Designing a minibinder for bacteriophage lambda head decoration protein D

The target was bacteriophage lambda head decoration protein D, from an unclassified Fibrobacter.

Target sequence: MSTKINFDNDIAGDFPIHSEVVKIGANQNLKRGAILAVNSAGADKGLVLVAGDAKPVARLMADVNTGADGGYALVARTGCFADGSIVIGEGANVQTVKDELAARCLFFKAVDGVKD

Starting binder: SKKRPIIIALDTADQQALLKYLMEIAEDAEEDEEVEISLAELRENFSSLTLEPDLDFDSVKLVVKKNADGNNIQVYIRYEGEDYPLILSAATPQ

Folding the sequences together gives this model.
Amino acid sequence: MSTKINFDNDIAGDFPIHSEVVKIGANQNLKRGAILAVNSAGADKGLVLVAGDAKPVARLMADVNTGADGGYALVARTGCFADGSIVIGEGANVQTVKDELAARCLFFKAVDGVKD
Amino acid sequence: SKKRPIIIALDTADQQALLKYLMEIAEDAEEDEEVEISLAELRENFSSLTLEPDLDFDSVKLVVKKNADGNNIQVYIRYEGEDYPLILSAATPQ
């Protein structure tokens, strides 16, 4: 097989992925798999990395870095992904975030042979 | 063995430019209108755009649909009459 780009180790099931382009807040430096929450400064300020007890709403589908004006990113609103890909901010709890996202049909499960 | 994901790779700068472009297209679209854009067309302006070797740029389209609330847009891939989620990766040339 010739060389190919392969990132399907993040997708862990058949649940349909609903993809959206969303605004991302200022000064975010995020990796694919980051869990995003509504900005406490206002919904029009774009999503930010989930931290503390903020409510998670989306999973980042590719790396994004933003400056003072923010930017745009592709997110999943639904789907099933490997839980080893989850990235959360300070003060957030990974199990709490997973439980809250499950109510939105965004699921995370362990994949055999996948660690951290 | 139904749908496998179709992955599009671009470097970070091209991803930002692409997503801004998709937002601009949606801004001009009617509610519920689907706007199709071939990857061959996008390739002219996004030089880091790469696709799996067995897929032809002329046969893969991005579809953009304005969200009813106007703040976000739905995007997906259309290929051979089927719709797939859009999955972007940071390009590492292979």

All structures and outcomes here are a model's predictions, and none has been checked by experiment.

The first mutant, Q15F, replaced a glutamine in the binder's first helix that grazed the target's Ala62. It ranked lower. The ring settled against Ala62, but neighboring Gln16 lost its hydrogen bond to the backbone of the target's Tyr72, probably a poor trade.

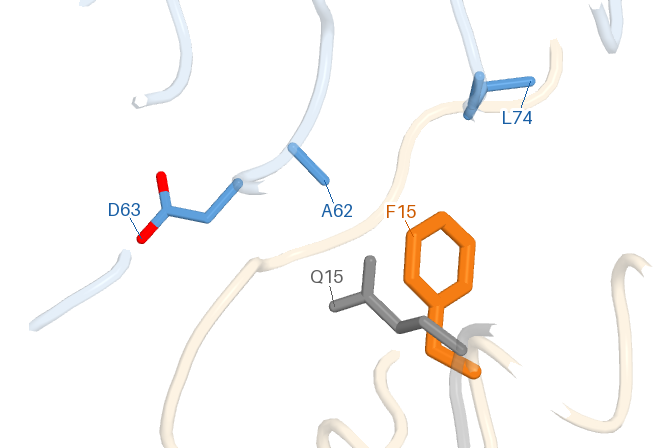
Q15F near Ala62, Asp63 and Leu74, with the old side chain gray, the new one orange and target residues blue. Only one of the repeated predictions is pictured each time, with dashes for its possible hydrogen bonds; some don't hold up in repeat predictions, and the text doesn't count them.

L88F enlarged a binder strand residue that rested on the target's Leu74. Predicted affinity held level. Phenylalanine kept that hydrophobic contact, and its extra bulk apparently added little.

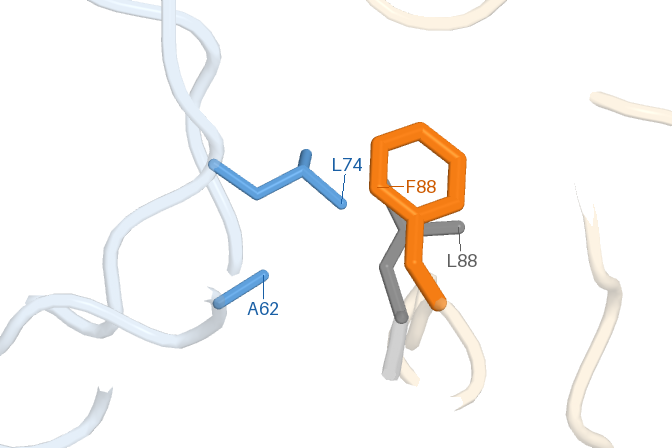
L88F beside the target's Ala62 and Leu74.

The binder's Val75 paired backbone to backbone with the target's Ser19 and leaned on Val21. With V75F, the design was far less likely to bind, by the model. No reliable pose emerged, perhaps because a ring could not fit where the strands met.

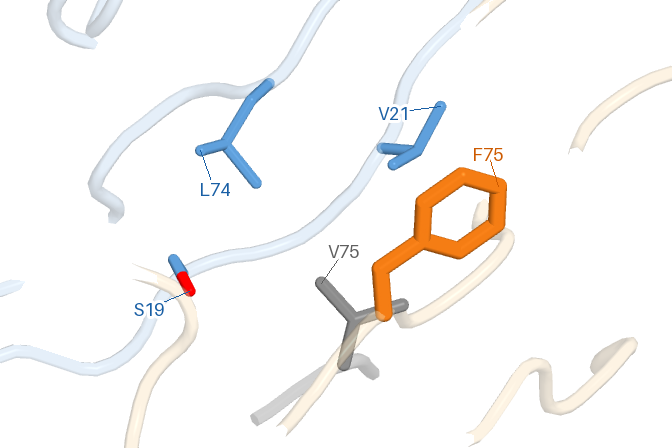
V75F with the target's Ser19, Val21 and Leu74.

Q16I changed the binder glutamine that hydrogen-bonded to the target's Tyr72 backbone. The modelled interaction got weaker. Isoleucine's side chain cannot make that bond and found no lasting partner, while the binder's Lys20 also slipped off Tyr72.

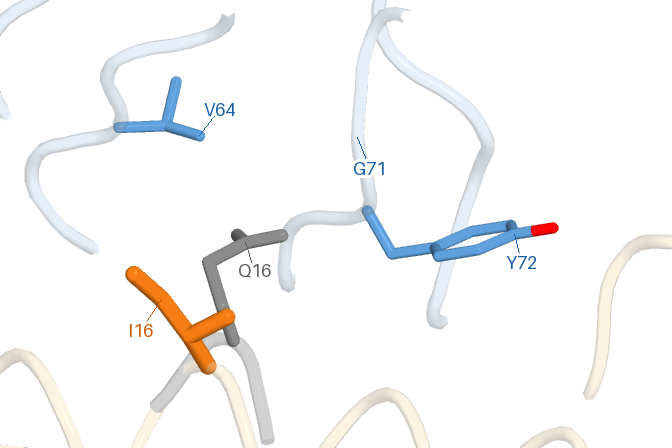
Q16I near the target's Val64, Gly71 and Tyr72.

V75K put lysine in place of the valine lying against the target's Ser19 and Val21. Predicted affinity fell steeply. The model could not place the binder with confidence, suggesting that a long, charged side chain did not suit this close-fitting spot.

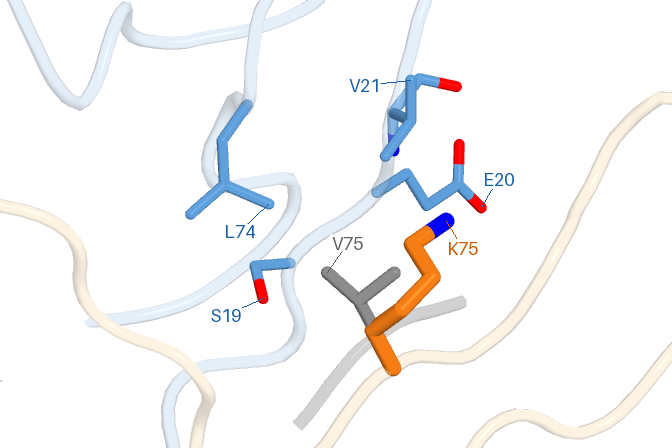
V75K with the target's Ser19, Glu20, Val21 and Leu74.

The next mutant combined E52Q, at a loop residue that brushed the target's Ile5, with L88Q, at the leucine on its Leu74. It ranked about level with the baseline. Gln52 made no consistent contact and Gln88 shifted to the target's Ala62, so neither original contact seemed essential here.

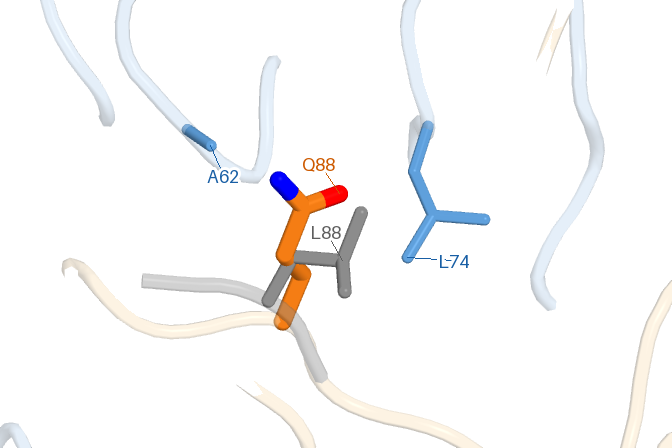
L88Q beside the target's Ala62 and Leu74.

E52D shortened that same glutamate at the fringe of the target's Ile5. The modelled interaction was essentially unchanged. Aspartate did not engage the target, but there had probably been little to lose.

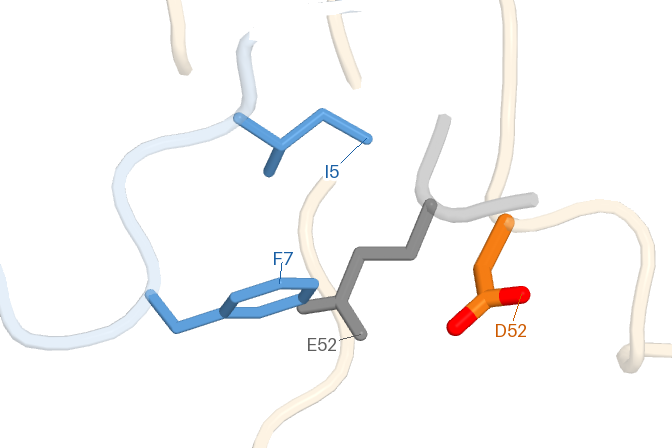
E52D near the target's Ile5 and Phe7.

I87L altered a binder strand residue in faint contact with the target's Ile11 and Leu74. It outperformed the starting design in silico and became the baseline. Leucine, branching farther from the backbone, nestled against the target's Met61, and the binder's Asn72 gained a hydrogen bond to the target's Arg77. Either may have helped, although the binder's Ile73 lost its packing with the target's Val21.

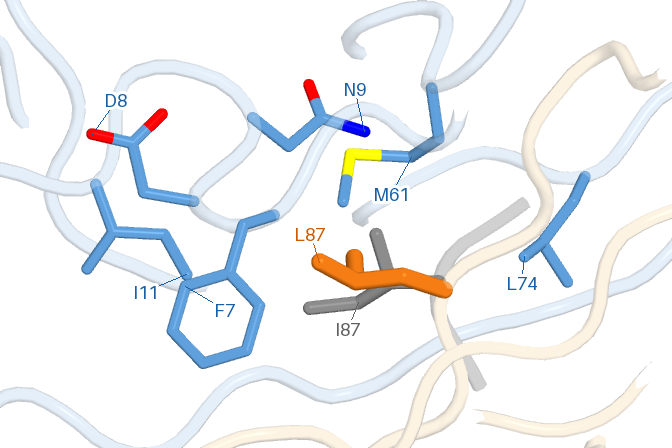
I87L among the target's Phe7, Asp8, Asn9, Ile11, Met61 and Leu74.

L86S swapped out a binder loop leucine that covered the target's Leu74. This mutant ranked far lower. Serine only skimmed Leu74 and Ser19, and was probably too small and polar to replace the hydrophobic contact.

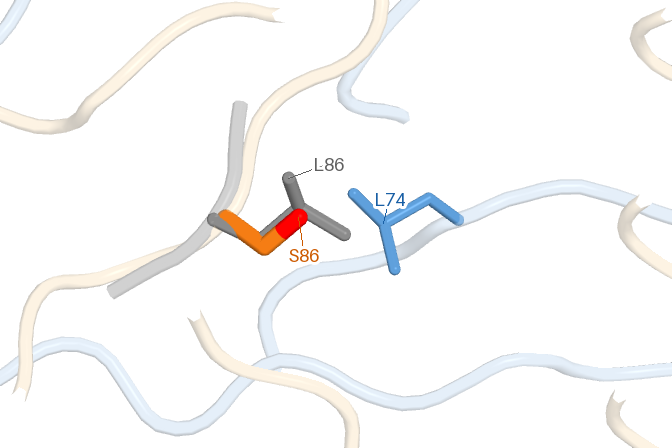
L86S beside the target's Leu74.

In the binder's first strand, A9I enlarged an alanine that now only just reached the target's Ile5. Predicted affinity stayed about the same. Isoleucine sat more firmly on Ile5, but the binder's Leu88 left the target's Leu74, possibly cancelling the gain.

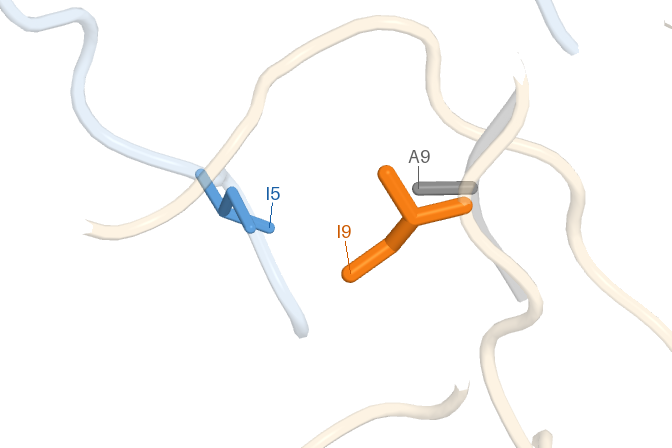
A9I beside the target's Ile5.

Q16R put arginine at the binder position bonded to the target's Tyr72 backbone. The modelled interaction got much weaker. Arginine merely grazed the target's Asn65, and the binder's Asn72 lost its contacts with the target's Glu20 and Arg77. Being able to donate hydrogen bonds was apparently not enough without the right geometry.

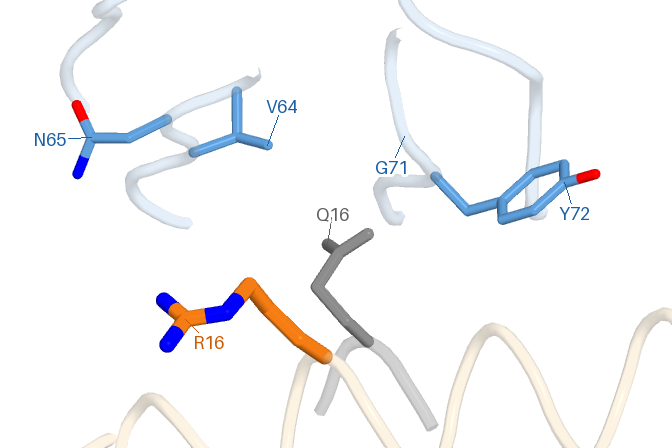
Q16R near the target's Val64, Asn65, Gly71 and Tyr72.

The binder's Leu19 lay in a patch formed by the target's Val21, Tyr72 and Ala73. L19Y underperformed in silico. Tyrosine kept those partners and added Leu74, but the binder's Ile7 came off the target's Ile5, and Asn72 again left Glu20 and Arg77. The larger ring may have nudged the binder out of position.

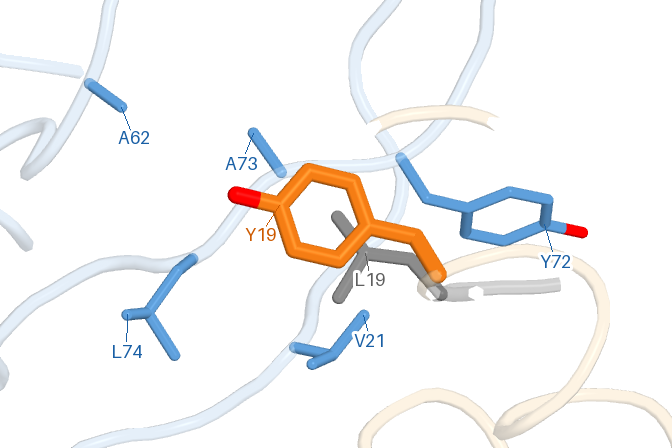
L19Y with the target's Val21, Ala62, Tyr72, Ala73 and Leu74.

V75R and P85E came together, replacing the valine against the target's Ser19 and Val21 and a loop proline against its Ile17. By the model, this mutant was much less likely to bind. It had no trustworthy pose. Arginine fitted the pattern of large residues failing at position 75, though the glutamate's share could not be separated.

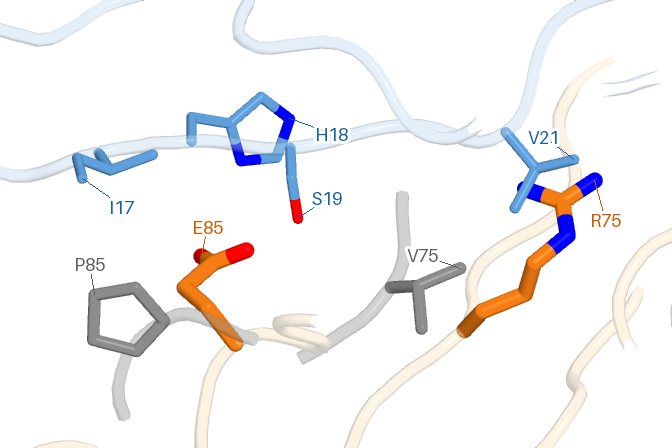
V75R and P85E with the target's Ile17, His18, Ser19 and Val21.

Another mutant paired K20P, at a helix lysine lying on the target's Tyr72, with N67S, at a loop asparagine just touching its Glu20. Predicted affinity fell. Both new residues kept similar contacts, but the binder's Gln16 and Asn72 lost their hydrogen bonds to the target. Proline may have distorted the helix, although neither change was tested alone.

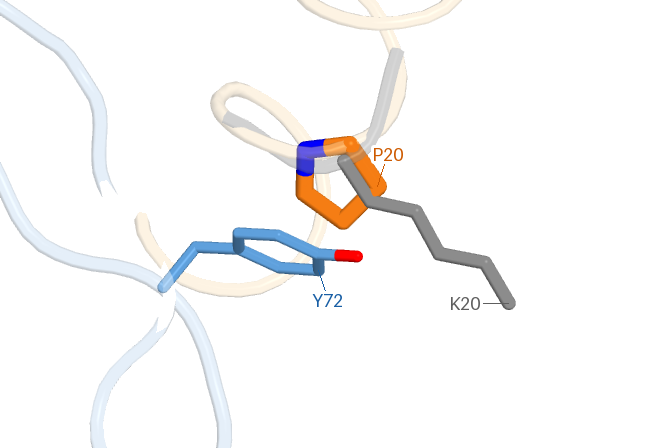
K20P beside the target's Tyr72.

L88F was tried on the baseline carrying Leu87, again replacing the leucine on the target's Leu74. This time it ranked lower. The ring still met Leu74, but the binder's Ile7 left the target's Ile5, and its Asn72 left Glu20 and Arg77. The cost of extra bulk seemed to depend on the neighboring residue.

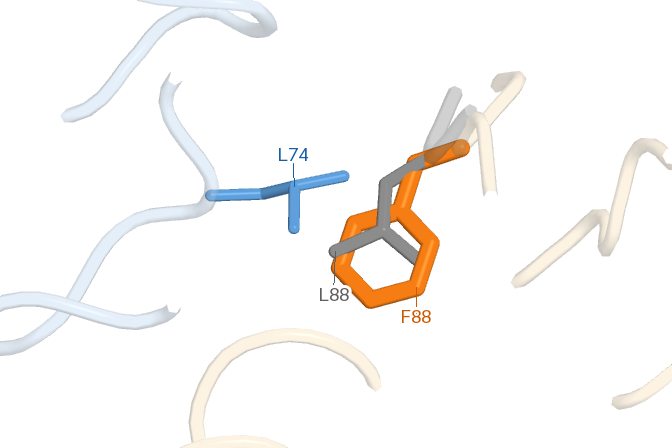
L88F beside the target's Leu74.

I73V trimmed a binder strand residue whose backbone hydrogen-bonded to the target's Val21. Predicted affinity rose, and the change was carried forward. Valine kept the same backbone bond, and the contacts did not explain the gain.

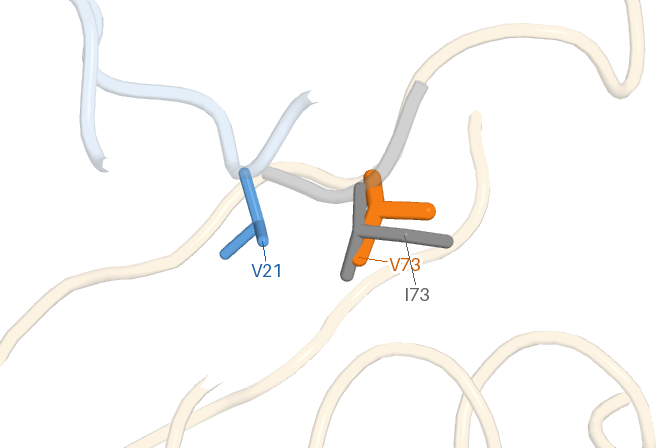
I73V beside the target's Val21.

P5L and N67Y changed two binder loop residues, a proline resting on the target's Ile11 and the asparagine at the edge of its Glu20. The modelled interaction got stronger, and both joined the baseline. Leu5 lay against the target's Phe7 and Asn9, while Tyr67 stacked against its His18 and hydrogen-bonded to His18 and Glu20. The binder's Ala9 and Glu52 also closed on the target's Ile5, with Glu52 bonding to its backbone. Longer reach probably helped, but neither change could be credited alone.

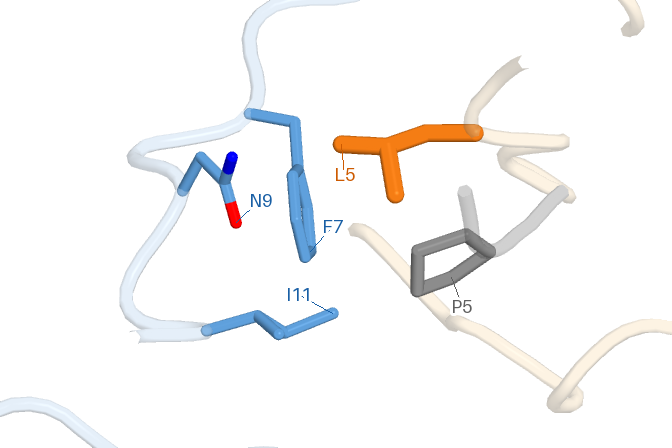
P5L near the target's Phe7, Asn9 and Ile11, with the old binder laid onto the new pose.

Q16N shortened the binder glutamine bonded to the target's Tyr72 backbone by one carbon. It underperformed badly in silico. Asparagine held no stable contact, presumably because its amide fell short, and the binder's Leu5 contacts and Glu52 hydrogen bond disappeared too.

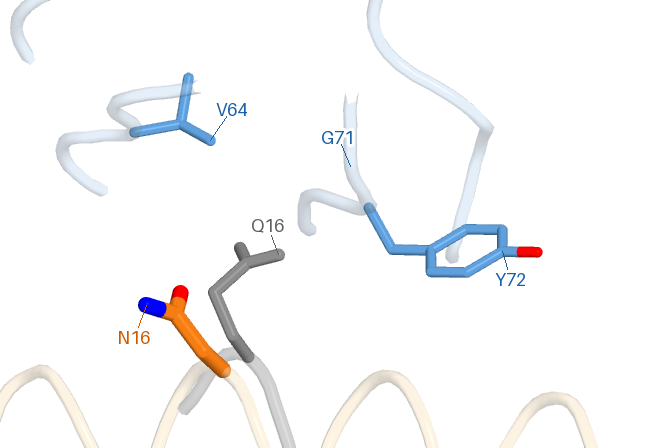
Q16N near the target's Val64, Gly71 and Tyr72.

The best design carried P5L, N67Y, I73V and I87L. It ranked far higher than the start, with a confidently predicted interface.

Final binder: SKKRLIIIALDTADQQALLKYLMEIAEDAEEDEEVEISLAELRENFSSLTLEPDLDFDSVKLVVKKYADGNNVQVYIRYEGEDYPLLLSAATPQ

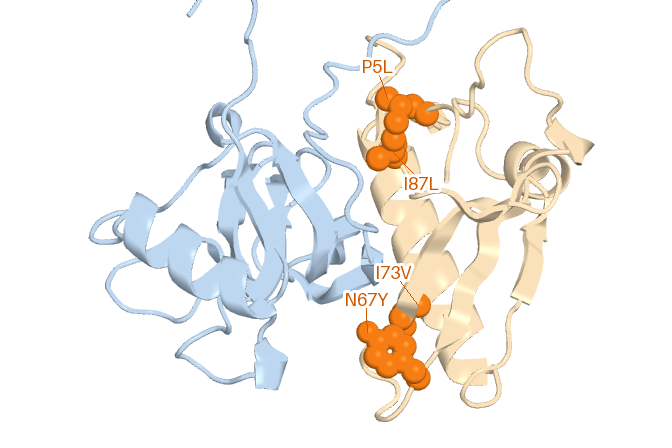
The final complex, with the target pale blue, the binder pale orange and side chains that differ from the start as orange spheres.

The predictions favor a binder that pairs a strand with the target's Ser19 and Val21, using compact valines at binder positions 73 and 75. They favor glutamine at 16 to reach the target's Tyr72 backbone, with the binder's Leu19, Lys20 and Met23 gathered around that tyrosine. Leucine suits binder position 86, over the target's Leu74, and position 87, which ended up against its Phe7 and Ile11. Leucine at 5 and tyrosine at 67 were favored as a pair, extending the interface to the target's Asn9 and strengthening its predicted hold around His18 and Glu20.

The model argues against large or charged residues at binder position 75, a small polar one at 86, and isoleucine, arginine or asparagine at 16. Aromatic rings at 15, 19 and 88 brought no benefit and mostly ranked lower, so a new contact seems worthwhile only if the existing ones survive it.